Substitutions in a minibinder against bacterial ADP-ribosylation/crystallin J1

Target, ADP-ribosylation/crystallin J1: MRKTKVYYRGCLVGGAIGDALGWPVEFMSLEEIKSKYGKNGINNIIIGRRGRAEITDDTQMTLFTAEGLLRGETRGYNKGVSDSNKCIYNAYLRWLYTQGDPADDDLNIYDGYLIKQKELYVKRAPGMTCLTSLRNRELGTIDNPVNDSKGCGCVMRVAPVGLFYRPNFAFNKGMECAAITHGHITGHLSAGAFAYIISSIISGMDIVHSVEDALIELSKYYNSEDVIDILKKAINLSISKKSNEICIKEIGQGWIAEEALAIAVFCALRYKDDFEGAIIAAVNHSGDSDSTGAMTGNILGAHLGLNKIPRKWTSKLELYDVITKVADDLLTGYSDEGDWWMKYPGY

Starting binder: MRDDDDDDDDDDWQKMKDAMKKAEEALKDSPEEFRREFFKFFRSFLRGDGRSIEEYIEEFKELLEDFGEQIDDPEERKKFRKEARDILRGLR

All structures and outcomes below were computed, and remain plausible predictions that no experiment has checked.

1. F45H changed a residue in the binder's second helix. Phe45 packed against target Phe169 and made a backbone hydrogen bond to target Arg166. The variant was predicted to bind more weakly than the starting design, which remained the reference. It could not be placed reliably on the target. The smaller, more polar histidine ring was probably a poorer partner for Phe169.

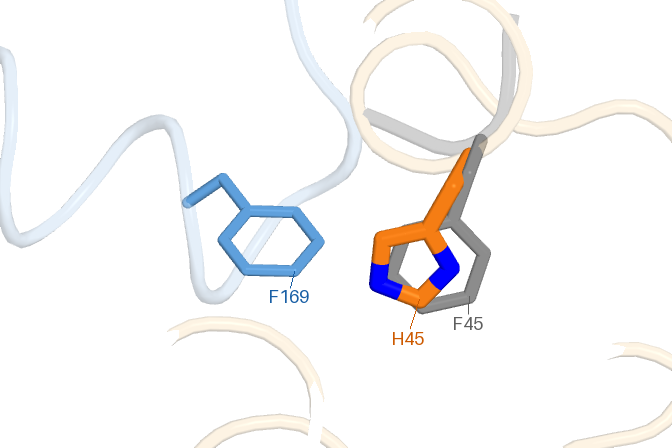
F45H beside target Phe169, with the old side chain in gray, the new one in orange and target residues in blue, as in all close-ups. Each close-up shows one of several predicted models, with close polar atoms joined by dashes; the text goes by what most predictions agree on, which may be fewer bonds.

2. K40R replaced a second-helix lysine that lay against target Tyr77. Predicted binding was about the same, and the reference stood. Arg40 only grazed Tyr77, but it preserved a long, positively charged side chain, which may have been enough.

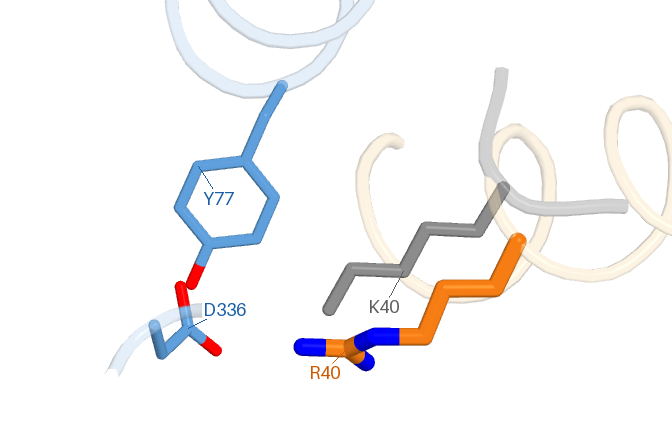
K40R with target Tyr77 and Asp336.

3. K17V and R36Y were made together. Lys17, in the first helix, rested on target Phe169, while Arg36, in the second, packed against target Tyr77 and Asn78. The predicted effect was neutral, and neither substitution was kept. Val17 made no lasting contact, Tyr36 packed only on Tyr77, and binder Phe39 lost touch with target Glu73. These contacts may have been dispensable, though opposing effects could also have cancelled.

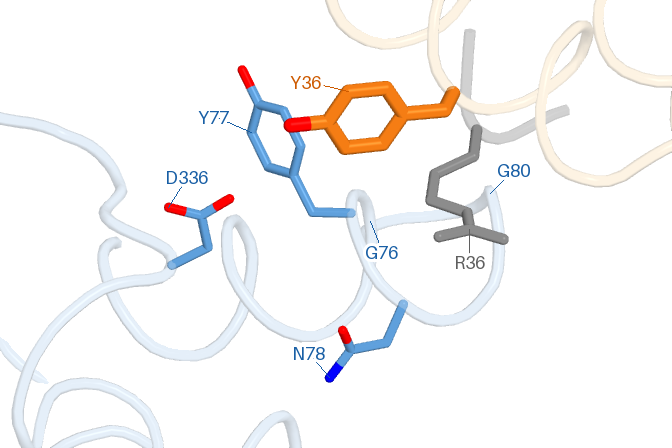
R36Y with target Gly76, Tyr77, Asn78, Gly80 and Asp336.

4. F39S and R47D altered two second-helix residues. Phe39 packed against target Glu73, Gly76, Tyr77, Gly80 and Ser82. Arg47 lay on target Phe164 and hydrogen-bonded to the backbones of Phe164, Leu330 and Leu331, while its own backbone bonded to target Lys3. The variant was expected to be a much weaker binder and was dropped. No dependable pose emerged. Serine cannot cover the surface that a phenyl ring does, and aspartate cannot donate hydrogen bonds to backbone carbonyls, so either substitution could have been responsible.

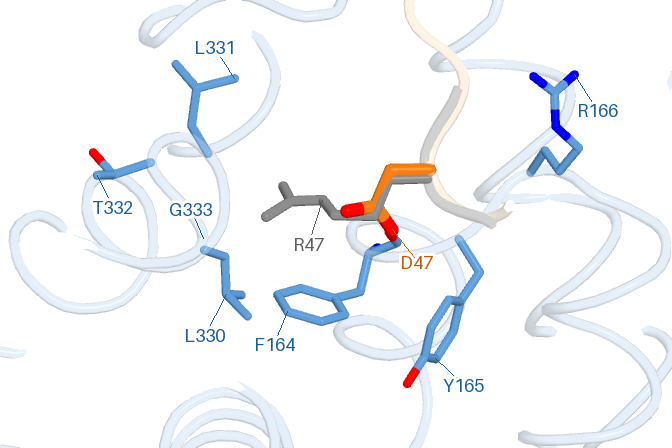
R47D laid onto the reference pose, with target Phe164, Tyr165, Arg166 and Leu330 to Gly333.

5. R2M and D49N each removed a charge from a binder loop. Arg2 formed a salt bridge with target Asp213, and Asp49, just past the second helix, brushed target Arg166. The predicted effect was strongly negative, so the reference was unchanged. The variant's position on the target was uncertain. Methionine cannot form the salt bridge, and asparagine would lose any attraction to Arg166, but their shares in the result could not be separated.

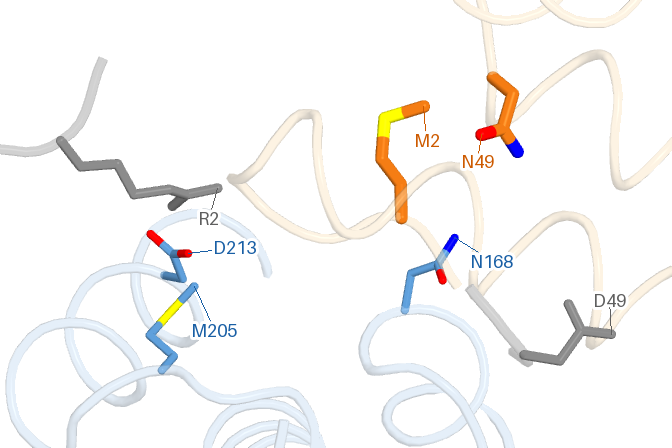
R2M and D49N laid onto the reference pose, with target Asn168, Met205 and Asp213.

6. D49F changed the same loop aspartate alone, at the margin of target Arg166. This variant was predicted to bind far more weakly and was set aside. It too lacked a reliable pose. So faint an original contact did not explain the size of the loss. Aspartate may have supplied a useful negative charge or helped shape the turn after the helix, and either role would fit both variants at this position.

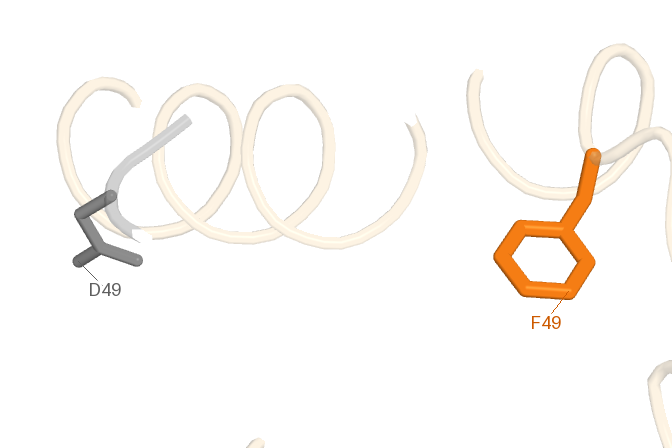
D49F laid onto the reference pose, with no target residue near enough to be drawn.

7. L46E replaced a leucine near the end of the second helix. Leu46 packed against target Tyr165 and Phe169 and shared a backbone-to-backbone hydrogen bond with target Arg166. The variant was expected to be a much stronger binder and became the reference. Glu46 kept all of these contacts, while binder Phe39 lost its contact with target Glu73, so the contacts did not account for the gain. A negative charge near Arg166 may have been favorable, although no salt bridge appeared.

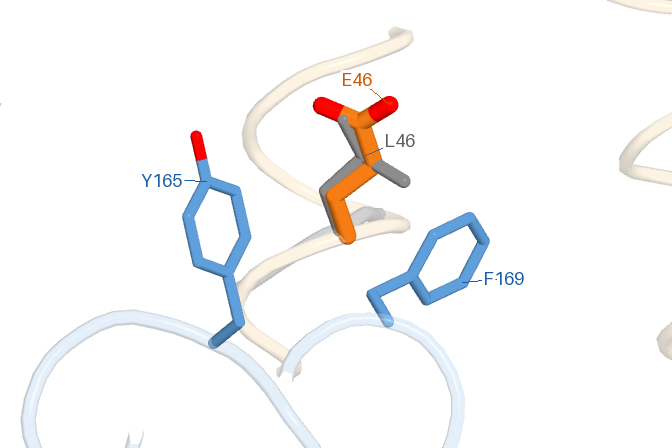
L46E with target Tyr165 and Phe169.

8. W13I and R43S shortened one side chain in each of the first two helices. Trp13 packed on target Arg166, and Arg43 lay against target Glu73 and Tyr165, forming a salt bridge with Glu73. The pair was predicted to bind more tightly, and both substitutions joined L46E in the new reference. Ile13 packed on target Asn168, and Ser43 hydrogen-bonded to Glu73. Elsewhere in the binder, Phe39 regained Glu73, Phe45 now packed on Arg166, and Arg47 added a hydrogen bond to the backbone of target Thr332. Less bulk may have let the second helix settle more closely, but neither substitution could be credited alone.

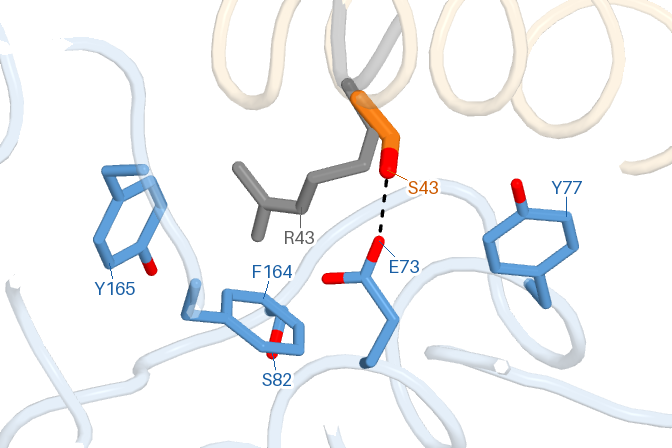
R43S with target Glu73, Tyr77, Ser82, Phe164 and Tyr165.

9. S44R lengthened a second-helix residue that had no consistent contact with the target. The variant was expected to bind about as well as the reference and was not adopted. Arg44 found no steady partner either, suggesting that this position faced away from the target despite its closely engaged neighbors.

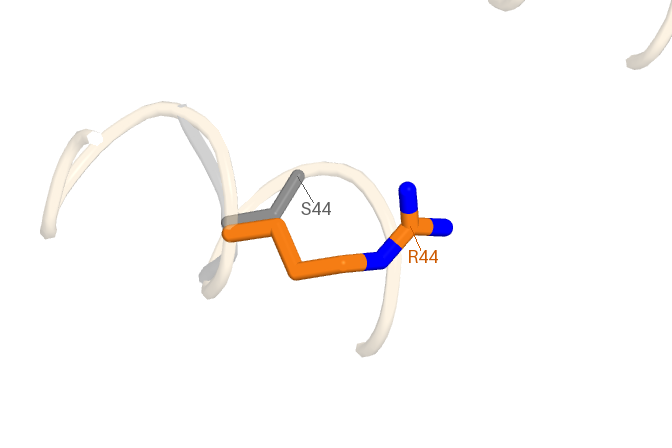
S44R, with no target residue near enough to be drawn.

10. F39L replaced the ring that lay across target Glu73, Gly76, Tyr77, Gly80 and Ser82. The predicted effect was negative, and Phe39 was retained. Leu39 kept the two glycines and reached target Val81, but lost Glu73, Tyr77 and Ser82. Binder Arg35 gained a hydrogen bond to the Gly80 backbone, while the salt bridge from binder Arg2 to target Asp213 disappeared. Glycines leave the backbone exposed, and a broad, flat ring probably covered this patch better than a branched side chain.

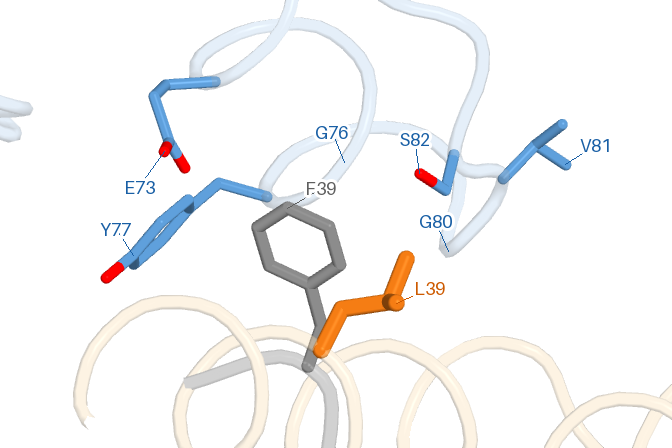
F39L with target Glu73, Gly76, Tyr77, Gly80, Val81 and Ser82.

11. R47P changed the arginine at the end of the second helix. It packed on target Phe164, bonded through its backbone to target Lys3, and hydrogen-bonded to the backbones of Phe164, Leu330, Leu331 and Thr332. Binding was predicted to be far weaker, and the variant was discarded. The model gave no trustworthy pose. Proline has no hydrogen-bond donor and may also have distorted the helix end. Together with the earlier variant containing R47D, this suggested that the arginine served as an anchor.

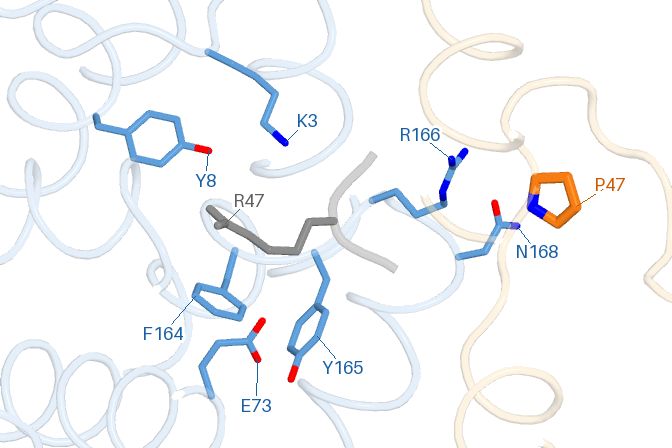
R47P laid onto the reference pose, with target Lys3, Tyr8, Glu73, Phe164, Tyr165, Arg166 and Asn168.

12. E24M replaced a first-helix glutamate that only skimmed target Val81. The predicted effect was negligible, leaving the reference in place. Met24 made no steady contact, although binder Arg36 picked up target Gly80. The position was probably too peripheral for a hydrophobic side chain to become buried.

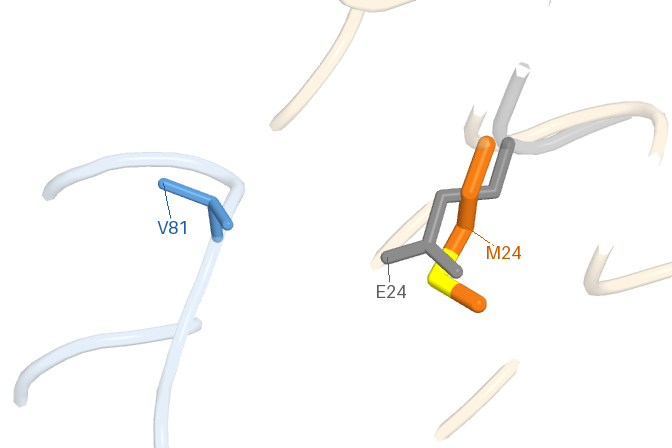
E24M with target Val81.

13. R2K and R36W changed two arginines. Arg2 held the salt bridge to target Asp213, and Arg36 lay against target Tyr77 and Asn78. The variant was expected to be a weaker binder and was not carried forward. Lys2 had no stable contact despite keeping the charge. Trp36 packed on Tyr77 and hydrogen-bonded to its backbone but lost Asn78, and binder Glu32 came away from target Lys79. Losing the salt bridge was a plausible cause, since an aromatic residue at 36 had been tolerated alongside K17V, but the larger tryptophan could also have contributed.

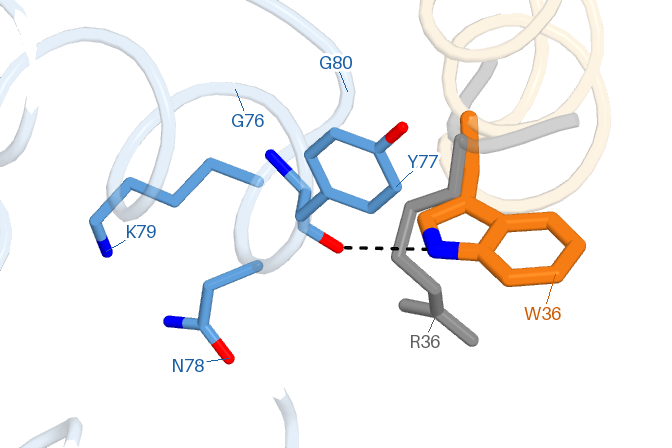
R36W with target Gly76, Tyr77, Asn78, Lys79 and Gly80.

14. E46D shortened the glutamate that packed on target Tyr165 and Phe169 and shared a backbone hydrogen bond with target Arg166. No real change in binding was predicted, and Glu46 stayed. Asp46 made the same contacts. Since leucine had also made them, the acidic group seemed to matter more here than side-chain length.

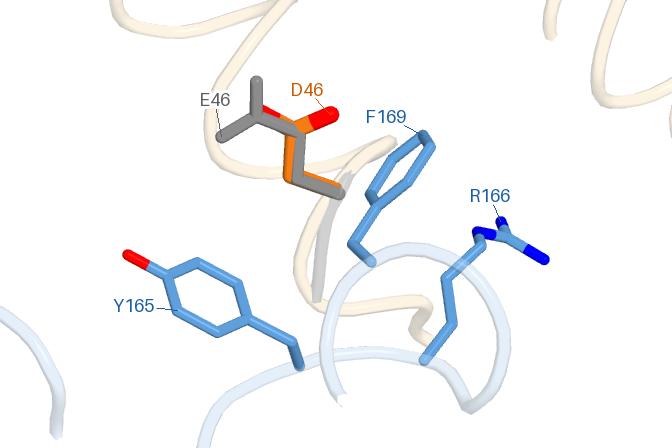
E46D with target Tyr165, Arg166 and Phe169.

15. D5E and K40R were both conservative substitutions. Asp5, in the first helix, had no regular target contact, and Lys40 rested on target Tyr77. The variant was predicted to bind much like the reference, which was kept. Glu5 remained unengaged, Arg40 packed on Tyr77, and binder Arg36 gained a contact with target Gly80. As in the second variant, arginine appeared to be an adequate stand-in for Lys40.

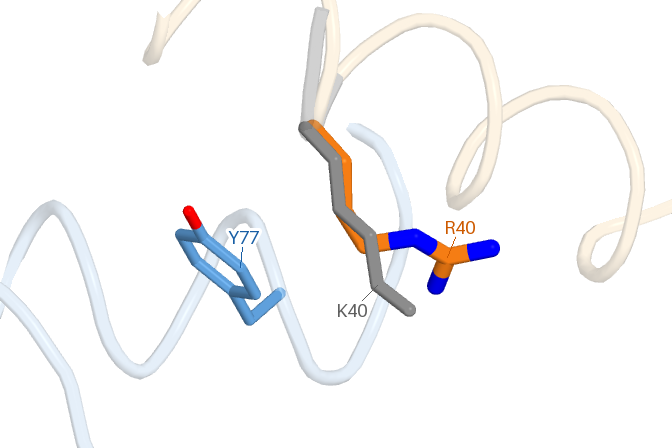
K40R with target Tyr77.

16. K40L put a hydrophobic residue in place of the lysine on target Tyr77. It was predicted to bind more weakly and was not kept. Leu40 still packed on Tyr77, and binder Arg36 again reached target Gly80, so the contacts offered no explanation. Because arginine was tolerated and leucine was not, a positive charge or a long side chain with a polar tip probably suited this site.

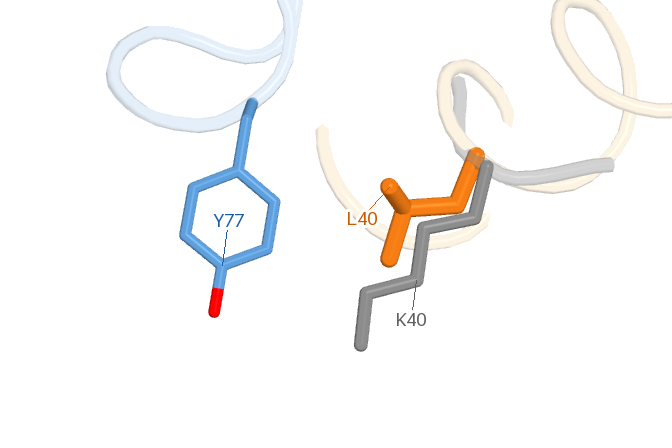
K40L with target Tyr77.

The best design overall was the eighth variant, carrying W13I, R43S and L46E. It was expected to be a much stronger binder than the starting design, and its interface was modelled with confidence.

Final binder: MRDDDDDDDDDDIQKMKDAMKKAEEALKDSPEEFRREFFKFFSSFERGDGRSIEEYIEEFKELLEDFGEQIDDPEERKKFRKEARDILRGLR

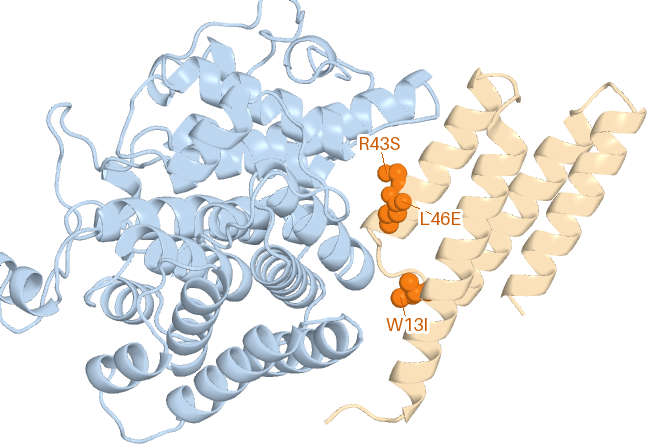
The final complex, with the target in pale blue, the binder in pale orange and the side chains that differ from the start as orange spheres.

The predictions favored a binder whose second helix bridged two patches on the target. On the patch from Glu73 to Ser82, they favored a flat aromatic ring at binder position 39 and lysine or arginine at 40, against target Tyr77. On the patch from Phe164 to Phe169, they favored phenylalanine at 45, an acidic residue at 46, and arginine at 47, which also reached the target backbone from Leu330 to Thr332. L46E gave the largest predicted gain. Smaller side chains at 13 and 43 were favored as a pair, with isoleucine on target Asn168 and serine bonded to target Glu73.

Outside the helices, the predictions favored keeping Asp49 and, less certainly, Arg2 opposite target Asp213. The final model also showed a salt bridge from binder Asp10 to target Lys220, which no substitution tested. Changes at binder positions 5, 17, 24 and 44 appeared to matter little. The substitutions to avoid, on these predictions, were leucine at 39 or 40, histidine at 45, proline at 47 and phenylalanine at 49. Added hydrophobicity was no reliable route to tighter predicted binding, and an unchanged set of contacts could hide a large predicted difference.